# Shaping a nanobody against ribonuclease P protein component 1

The surface this nanobody covers is made mostly of β-strands, with greasy side chains lying among charged ones and short loops at the edges. It belongs to ribonuclease P protein component 1 from the archaeal TACK group, and the sequence shown may be just one domain of that protein. Every structure and outcome here reflects how a predictive model sees the interface, and none comes from an experiment.

Target sequence: MIKTFVSTIGSRMKIIWSPNKSQIGIEGVIIDDTKNTLVIMDDKGAIYRIGKKGCLFEIKIGNKILKVSGDDLLGDYVRRLEKI

Starting nanobody: QVQLVESGGGLVQAGASLRLSCAASGSINPGGINAFGWYRQAPGKQRELVAAIVTGTGVTNYADSVKGRFTISRDRAKNMVYLQMNSLKPEDTAVYYCNFVDVSEDSQEQSWGQGTQVTVSS

In silico complex, binder last:
């Protein structure tokens, strides 16, 4: 897998797959990126804490939509930088 | 708990501008994710998000119907949140509410203001 840095906070995302099926289809703006979770706000203002492990996300970066495994996002932004 | 007081509502003609203010006071859990928001509710409709701003990162979220016309902002020193509303339309008529959300590992807590009426005549 080609590792790319994904700037998550401020990006729009959609949950394509989750071990918690009730989360599939949730869409919104990423408002925080913690060690094990993404926190998103949807268009109605509801805030969801989404576990990264086992999930597949679509994340919009600029004009591109990237499919990103939640496992590849484990660790907060700073820790991900330190591992590269 | 956070106390919220809105001001700045009124009656204006279509095309005009208004600026809503929300004064926040009280205690905030410093370890959580905090966001301020403006919501609105027209008679017979559900309350809807207008705009939100995350305090730590400054990330904003806008309803599609207000993008390009409304701007949410925050003055950290004065503990104020603003909604600048430009190019107002009759469809923007509603009671506008300030909201604060404190998100922790285990819970979310919300505070709401009492609301301020905005009426836009054609």
């Amino acid at each position: 897998m080609i590792k790319t840095f994904v700037s998550t906070i401020g990006s729009r995302m959609k949950i394509i797959w989750s071990p918690n099926k009730s989360q599939i289809g949730i869409e919104g703006v990423i408002i925080d990126d913690t060690k094990n979770t993404l926190v998103i706000m949807d268009d109605k203002g509801a805030i969801y804490r989404i576990g990264k492990k086992g999930c597949l996300f679509e994340i919009k970066i600029g004009n591109k939509i990237l499919k990103v495994s939640g496992d590849d996002l484990l660790g907060d932004y700073v820790r991900r930088l330190e591992k590269i | 708990q956070v106390q919220l007081v809105e001001s700045g509502g009124g009656l204006v003609q279509a095309g005009a501008s208004l600026r809503l203010s929300c004064a926040a006071s009280g205690s905030i859990n410093p370890g959580g994710i905090n966001a301020f928001g403006w919501y609105r509710q027209a008679p017979g409709k559900q309350r809807e998000l207008v705009a939100a701003i995350v305090t730590g990162t400054g990330v904003t979220n806008y309803a599609d119907s207000v993008k390009g016309r409304f701007t949410i902002s925050r003055d950290r020193a004065k503990n104020m949140v603003y909604l600048q509303m430009n190019s107002l339309k009759p469809e923007d008529t509603a009671v506008y509410y300030c909201n604060f959300v404190d998100v922790s590992e285990d819970s979310q807590e919300q505070s709401w203001g009492q609301g301020t009426q905005v009426t836009v005549s054609s």

Residues are numbered sequentially along each chain, not by an antibody scheme. At the start, the binder's CDR1 meets target D32 and V39, and its CDR2 spreads across target I9, G10, V29, I31, M41 and D42. CDR3 lies against target I47 and R49, while framework residue L49 rests on target K44 and G45. Each variant is compared with the parent sequence, meaning the best design up to that point.

## CDR1 and CDR2 across the target's strands

What happens when A35M puts a long, flexible side chain in CDR1? Predicted binding stays about the same, so the parent sequence is retained. The alanine only grazes target M41, whereas the methionine reaches target I31, M41 and I47. However, binder V101 loses its contact with I47, so the new side chain may be trading one hydrophobic contact for another.

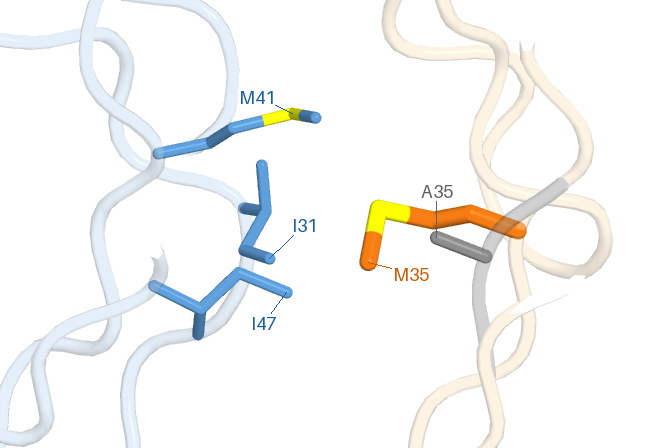
A35M is shown with the old side chain in gray, the new one in orange, and target I31, M41 and I47 in blue. Dashes in these pictures mark polar contacts in a single prediction; the discussion ignores those that don't recur across predictions.

How does V59L fare in CDR2? It is predicted to diminish binding sharply and is dropped. Both side chains lie against target G10, but with leucine, binder T57 leaves target I9 and binder N61 loses its hydrogen bond to the backbone of target D42. Glycine has no side chain, so position 59 sits close to the target's backbone, and the longer leucine probably pushes its neighbors out of place.

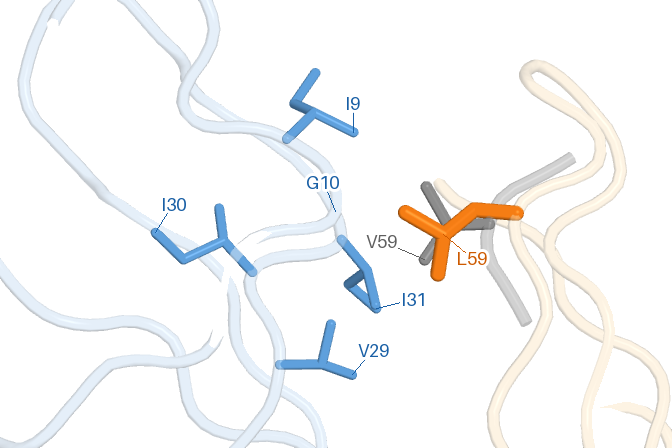
A close-up of V59L with target I9, G10, V29, I30 and I31.

What does G56R do in the same loop? This edit is predicted to boost binding, and it enters the parent sequence. The glycine has no lasting contact with the target, while the arginine forms a salt bridge with target D32. A long, positively charged side chain suits an exposed aspartate, and this pairing is the likely source of the gain.

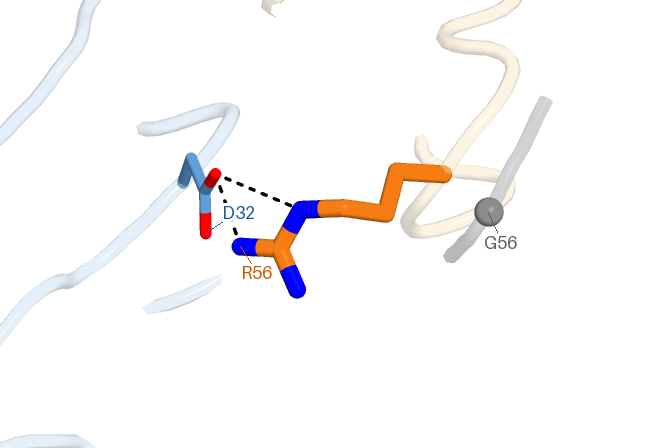
G56R is drawn beside target D32.

## CDR3 near target R49 and CDR1 near target M41

Does S104T, which adds a methyl group in CDR3, make a difference? Binding is expected to remain much as it was, and the serine stays. The backbone of binder S104 hydrogen-bonds to target R49, which the threonine merely brushes, and elsewhere binder N61 picks up contact with target V29. The hydrogen bond may contribute little, or the new contact may offset its loss.

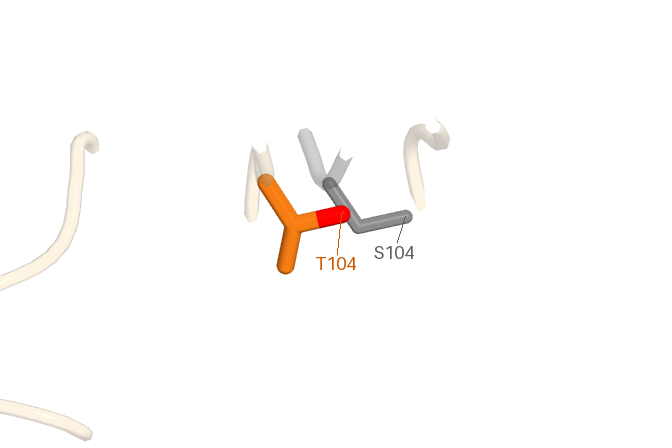
A close-up of S104T, with no target residue near enough to be drawn.

What comes of A35W? A large drop in binding is predicted, and the edit is discarded. Where the alanine lightly touches target M41, the tryptophan variant has no reliable placement on the target, so its contacts cannot be interpreted. A plausible inference is that the rigid double ring is too bulky for a space that can accommodate a flexible methionine.

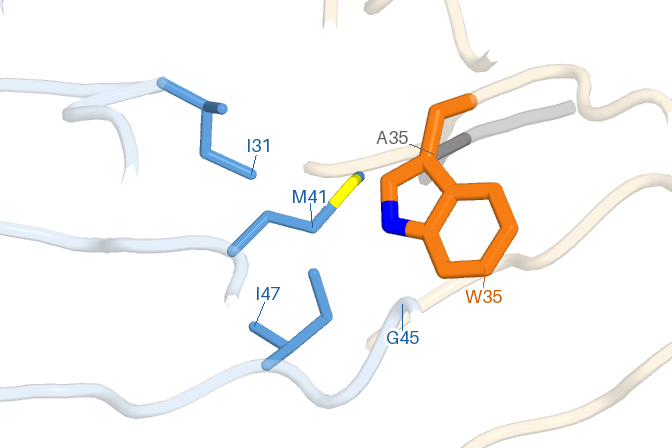
A35W appears with target I31, M41, G45 and I47.

And what about A35V? Valine is predicted to boost binding and joins R56 in the parent sequence. The alanine's glancing touch becomes real packing against target M41, and binder L49 gains contact with target G45. A compact, branched side chain seems to fill the gap without displacing binder V101 from target I47, as methionine does.

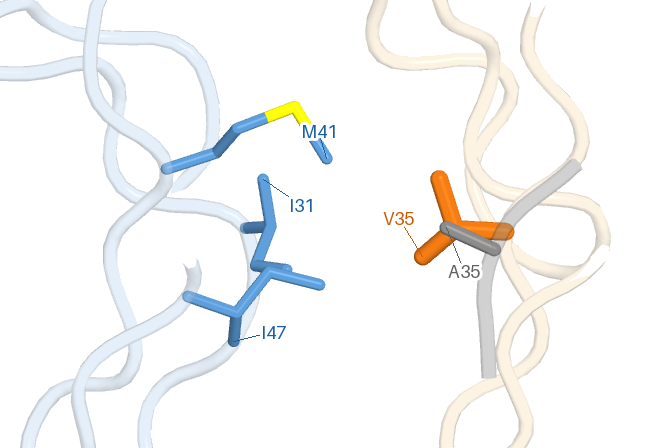
A35V is shown among target I31, M41 and I47.

How does S104T behave now that V35 is present? The prediction is essentially unchanged, so the edit is not kept. This time threonine preserves the serine's backbone hydrogen bond to target R49. The outcome is similar with or without that bond, which suggests that little depends on it.

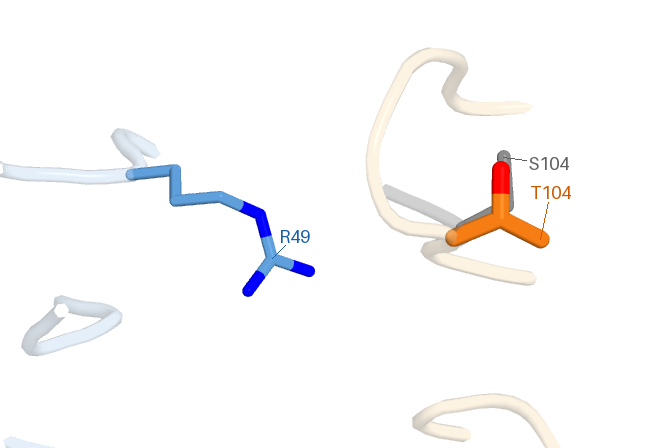
S104T is drawn with target R49.

Where does V35I, one carbon larger, leave the design? It comes out about level in predicted binding, and valine remains. The isoleucine extends beyond target M41 to I31 and I47, but binder L49 comes away from target G45. As with methionine, a wider reach is accompanied by a loss elsewhere, which may cancel the benefit.

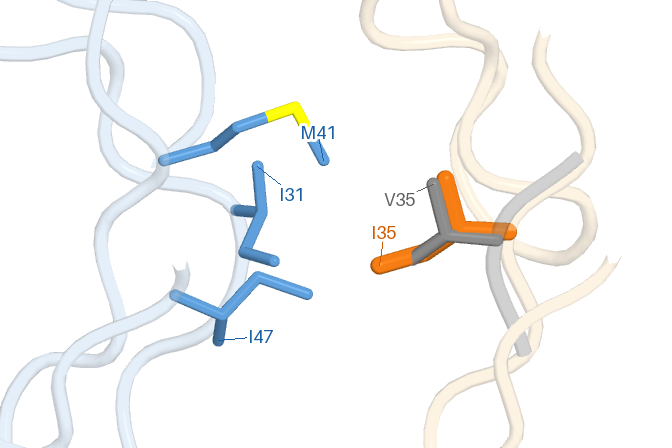
A close-up of V35I with target I31, M41 and I47.

## CDR2 along target I31 and M41

What follows when N61L swaps a polar side chain for a greasy one? No real change in binding is predicted, and the parent sequence keeps its asparagine. Leucine cannot make the hydrogen bond to the backbone of target D42, but it holds on to target M41 and adds V29.

The surrounding contacts also shift. Binder V35 reaches target I47, binder L49 exchanges target G45 for M41, and binder T57 hydrogen-bonds to the backbone of target I31. Together these gains may make up for the missing bond.

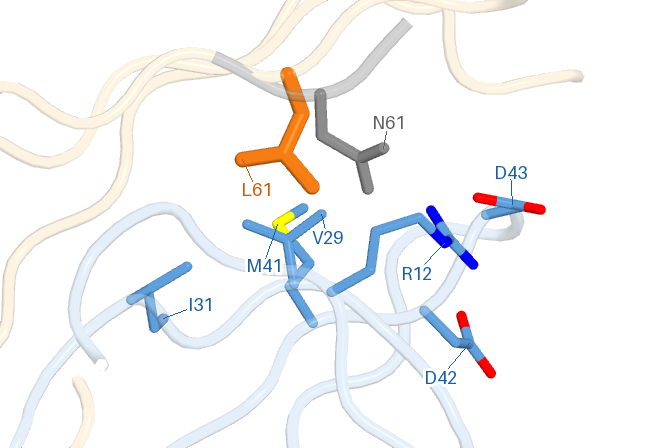
N61L is shown with target R12, V29, I31, M41, D42 and D43.

What is the effect of A52T? It is predicted to diminish binding, so the alanine is kept. Either residue sits against target M41, but with threonine, binder L49 loses target G45 and binder N61 loses its bond to the backbone of target D42. The branched, partly polar side chain probably fits poorly against the methionine and nudges this part of the binder away.

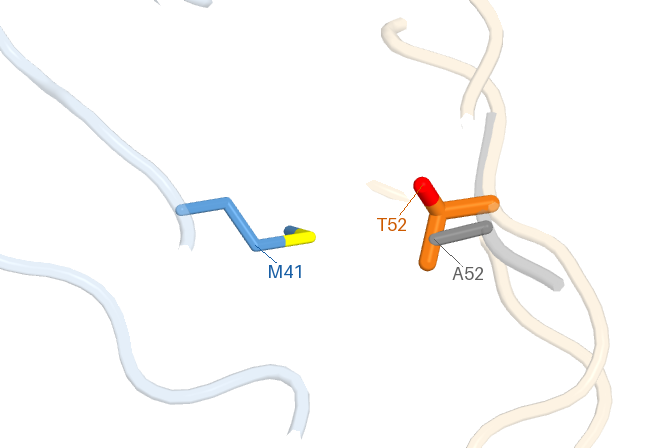
A52T is drawn next to target M41.

How does the interface respond to V59T? Modelled binding holds roughly steady, and the edit is not carried forward. The valine's firm contact with target G10 gives way to light touches on target I9, G10, V29, I30 and I31. Threonine has nearly the shape of valine, so this result and the leucine one together suggest that size and shape matter more here than greasiness.

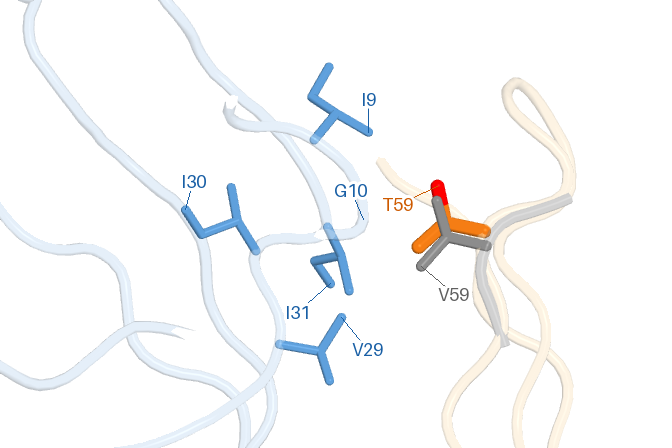
A close-up of V59T with target I9, G10, V29, I30 and I31.

What happens when V54A trims a side chain facing target I31? The prediction is a boost in binding, and A54 becomes part of the parent sequence. Alanine still contacts I31, and binder T57 now both rests against that residue and hydrogen-bonds to its backbone. Binder V35 also reaches target I47. The valine may have been propping the surfaces apart, so that a smaller residue lets its neighbors settle closer.

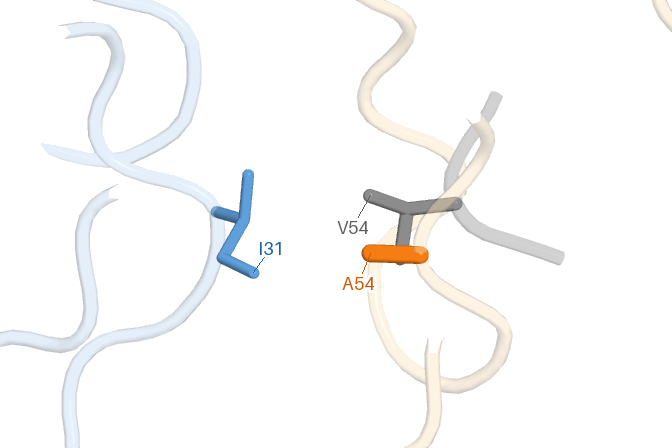
V54A is shown beside target I31.

Does T55S, next door, matter? It leaves predicted binding about where it was and is not adopted. Neither threonine nor serine makes a consistent contact with the target, so the removed methyl group probably has little to do at the interface.

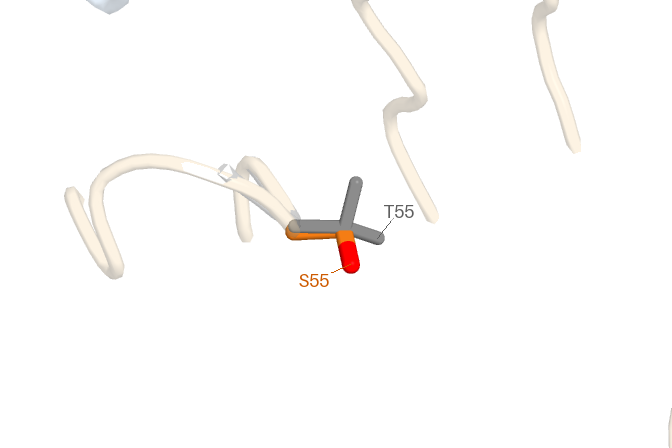
A close-up of T55S, where no target residue lies close enough to be drawn.

## The side chains around target I47

How does V103I in CDR3 compare with the parent sequence? The two are about equal in expected binding, so valine stays. Both side chains lean on target I47, and the extra carbon finds no new partner. This spot appears to accept either branched hydrophobic residue.

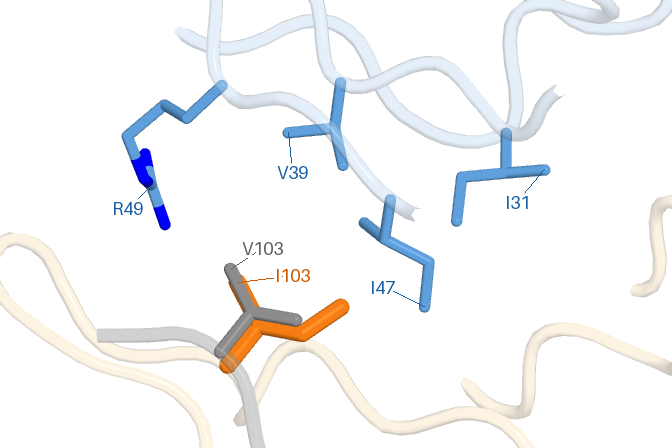
V103I appears with target I31, V39, I47 and R49.

What does V35I do with A54 in place? Its predicted effect on binding is negligible, and V35 is retained. The valine already contacts target M41 and I47. Isoleucine adds target I31, but binder A54 loses its own contact there, as though the two positions compete for the same surface.

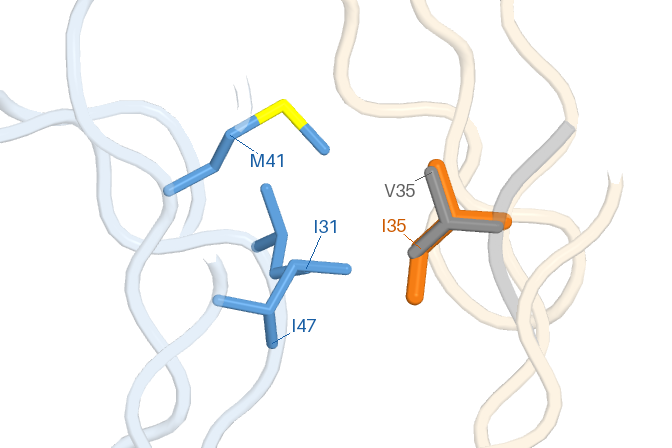
V35I is drawn among target I31, M41 and I47.

What results from V101P in CDR3? Proline is predicted to diminish binding greatly and is rejected. It keeps the valine's contact with target I47, and binder R56 gains packing against target D32. However, binder T57 no longer packs against target I31, and binder N61 loses its bond to the backbone of target D42. Proline restricts the backbone and removes an amide hydrogen, so it may distort the base of CDR3 and shift how the whole nanobody sits.

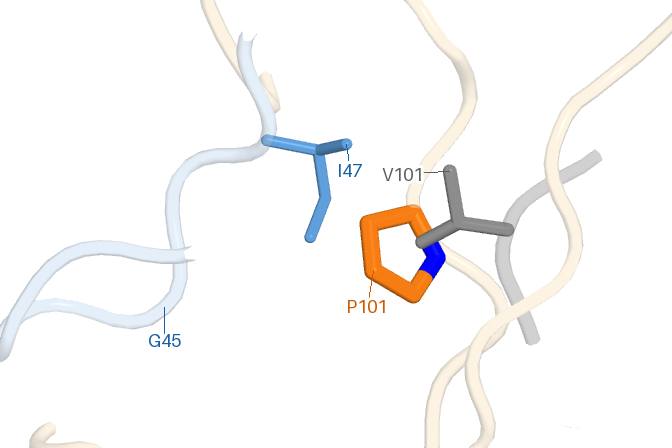
A close-up of V101P with target G45 and I47.

## What this target wants from a binder

The best design carries A35V, V54A and G56R. It is predicted to bind far better than the starting nanobody, and its modelled interface is a confident one.

Final nanobody: QVQLVESGGGLVQAGASLRLSCAASGSINPGGINVFGWYRQAPGKQRELVAAIATRTGVTNYADSVKGRFTISRDRAKNMVYLQMNSLKPEDTAVYYCNFVDVSEDSQEQSWGQGTQVTVSS

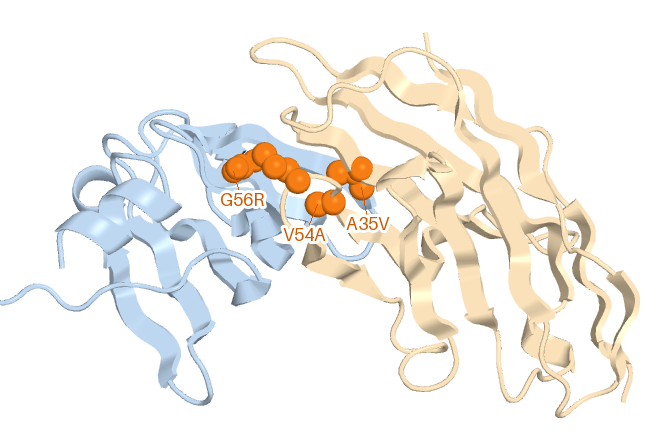
The whole final complex shows the target in pale blue and the binder in pale orange, with side chains that differ from the start as orange spheres.

The predictions favor compact side chains over the hydrophobic patch formed by target I31, M41 and I47. On the binder, that means alanine at 52 and 54, valine at 101, and valine or isoleucine at 35 and 103. Position 59, against target G10, suits valine or the similarly shaped threonine.

Around that patch, the predictions favor arginine at binder position 56 to pair with target D32. Binder T57, N61 and Q108 hydrogen-bond to the target's backbone at I31, D42 and I47 respectively, although leucine does about as well at 61. Binder I33 covers target D32 and V39, and binder L49 meets target K44, but positions 33, 49, 57 and 108 are untested by any edit. Positions 55 and 104 accept either serine or threonine.

The choices to avoid, by these predictions, are tryptophan at 35, threonine at 52, leucine at 59 and proline at 101. Extra reach is of little predicted use when it costs a neighbor its contact, and the favored side chains are those that let the surrounding residues sit close to the target.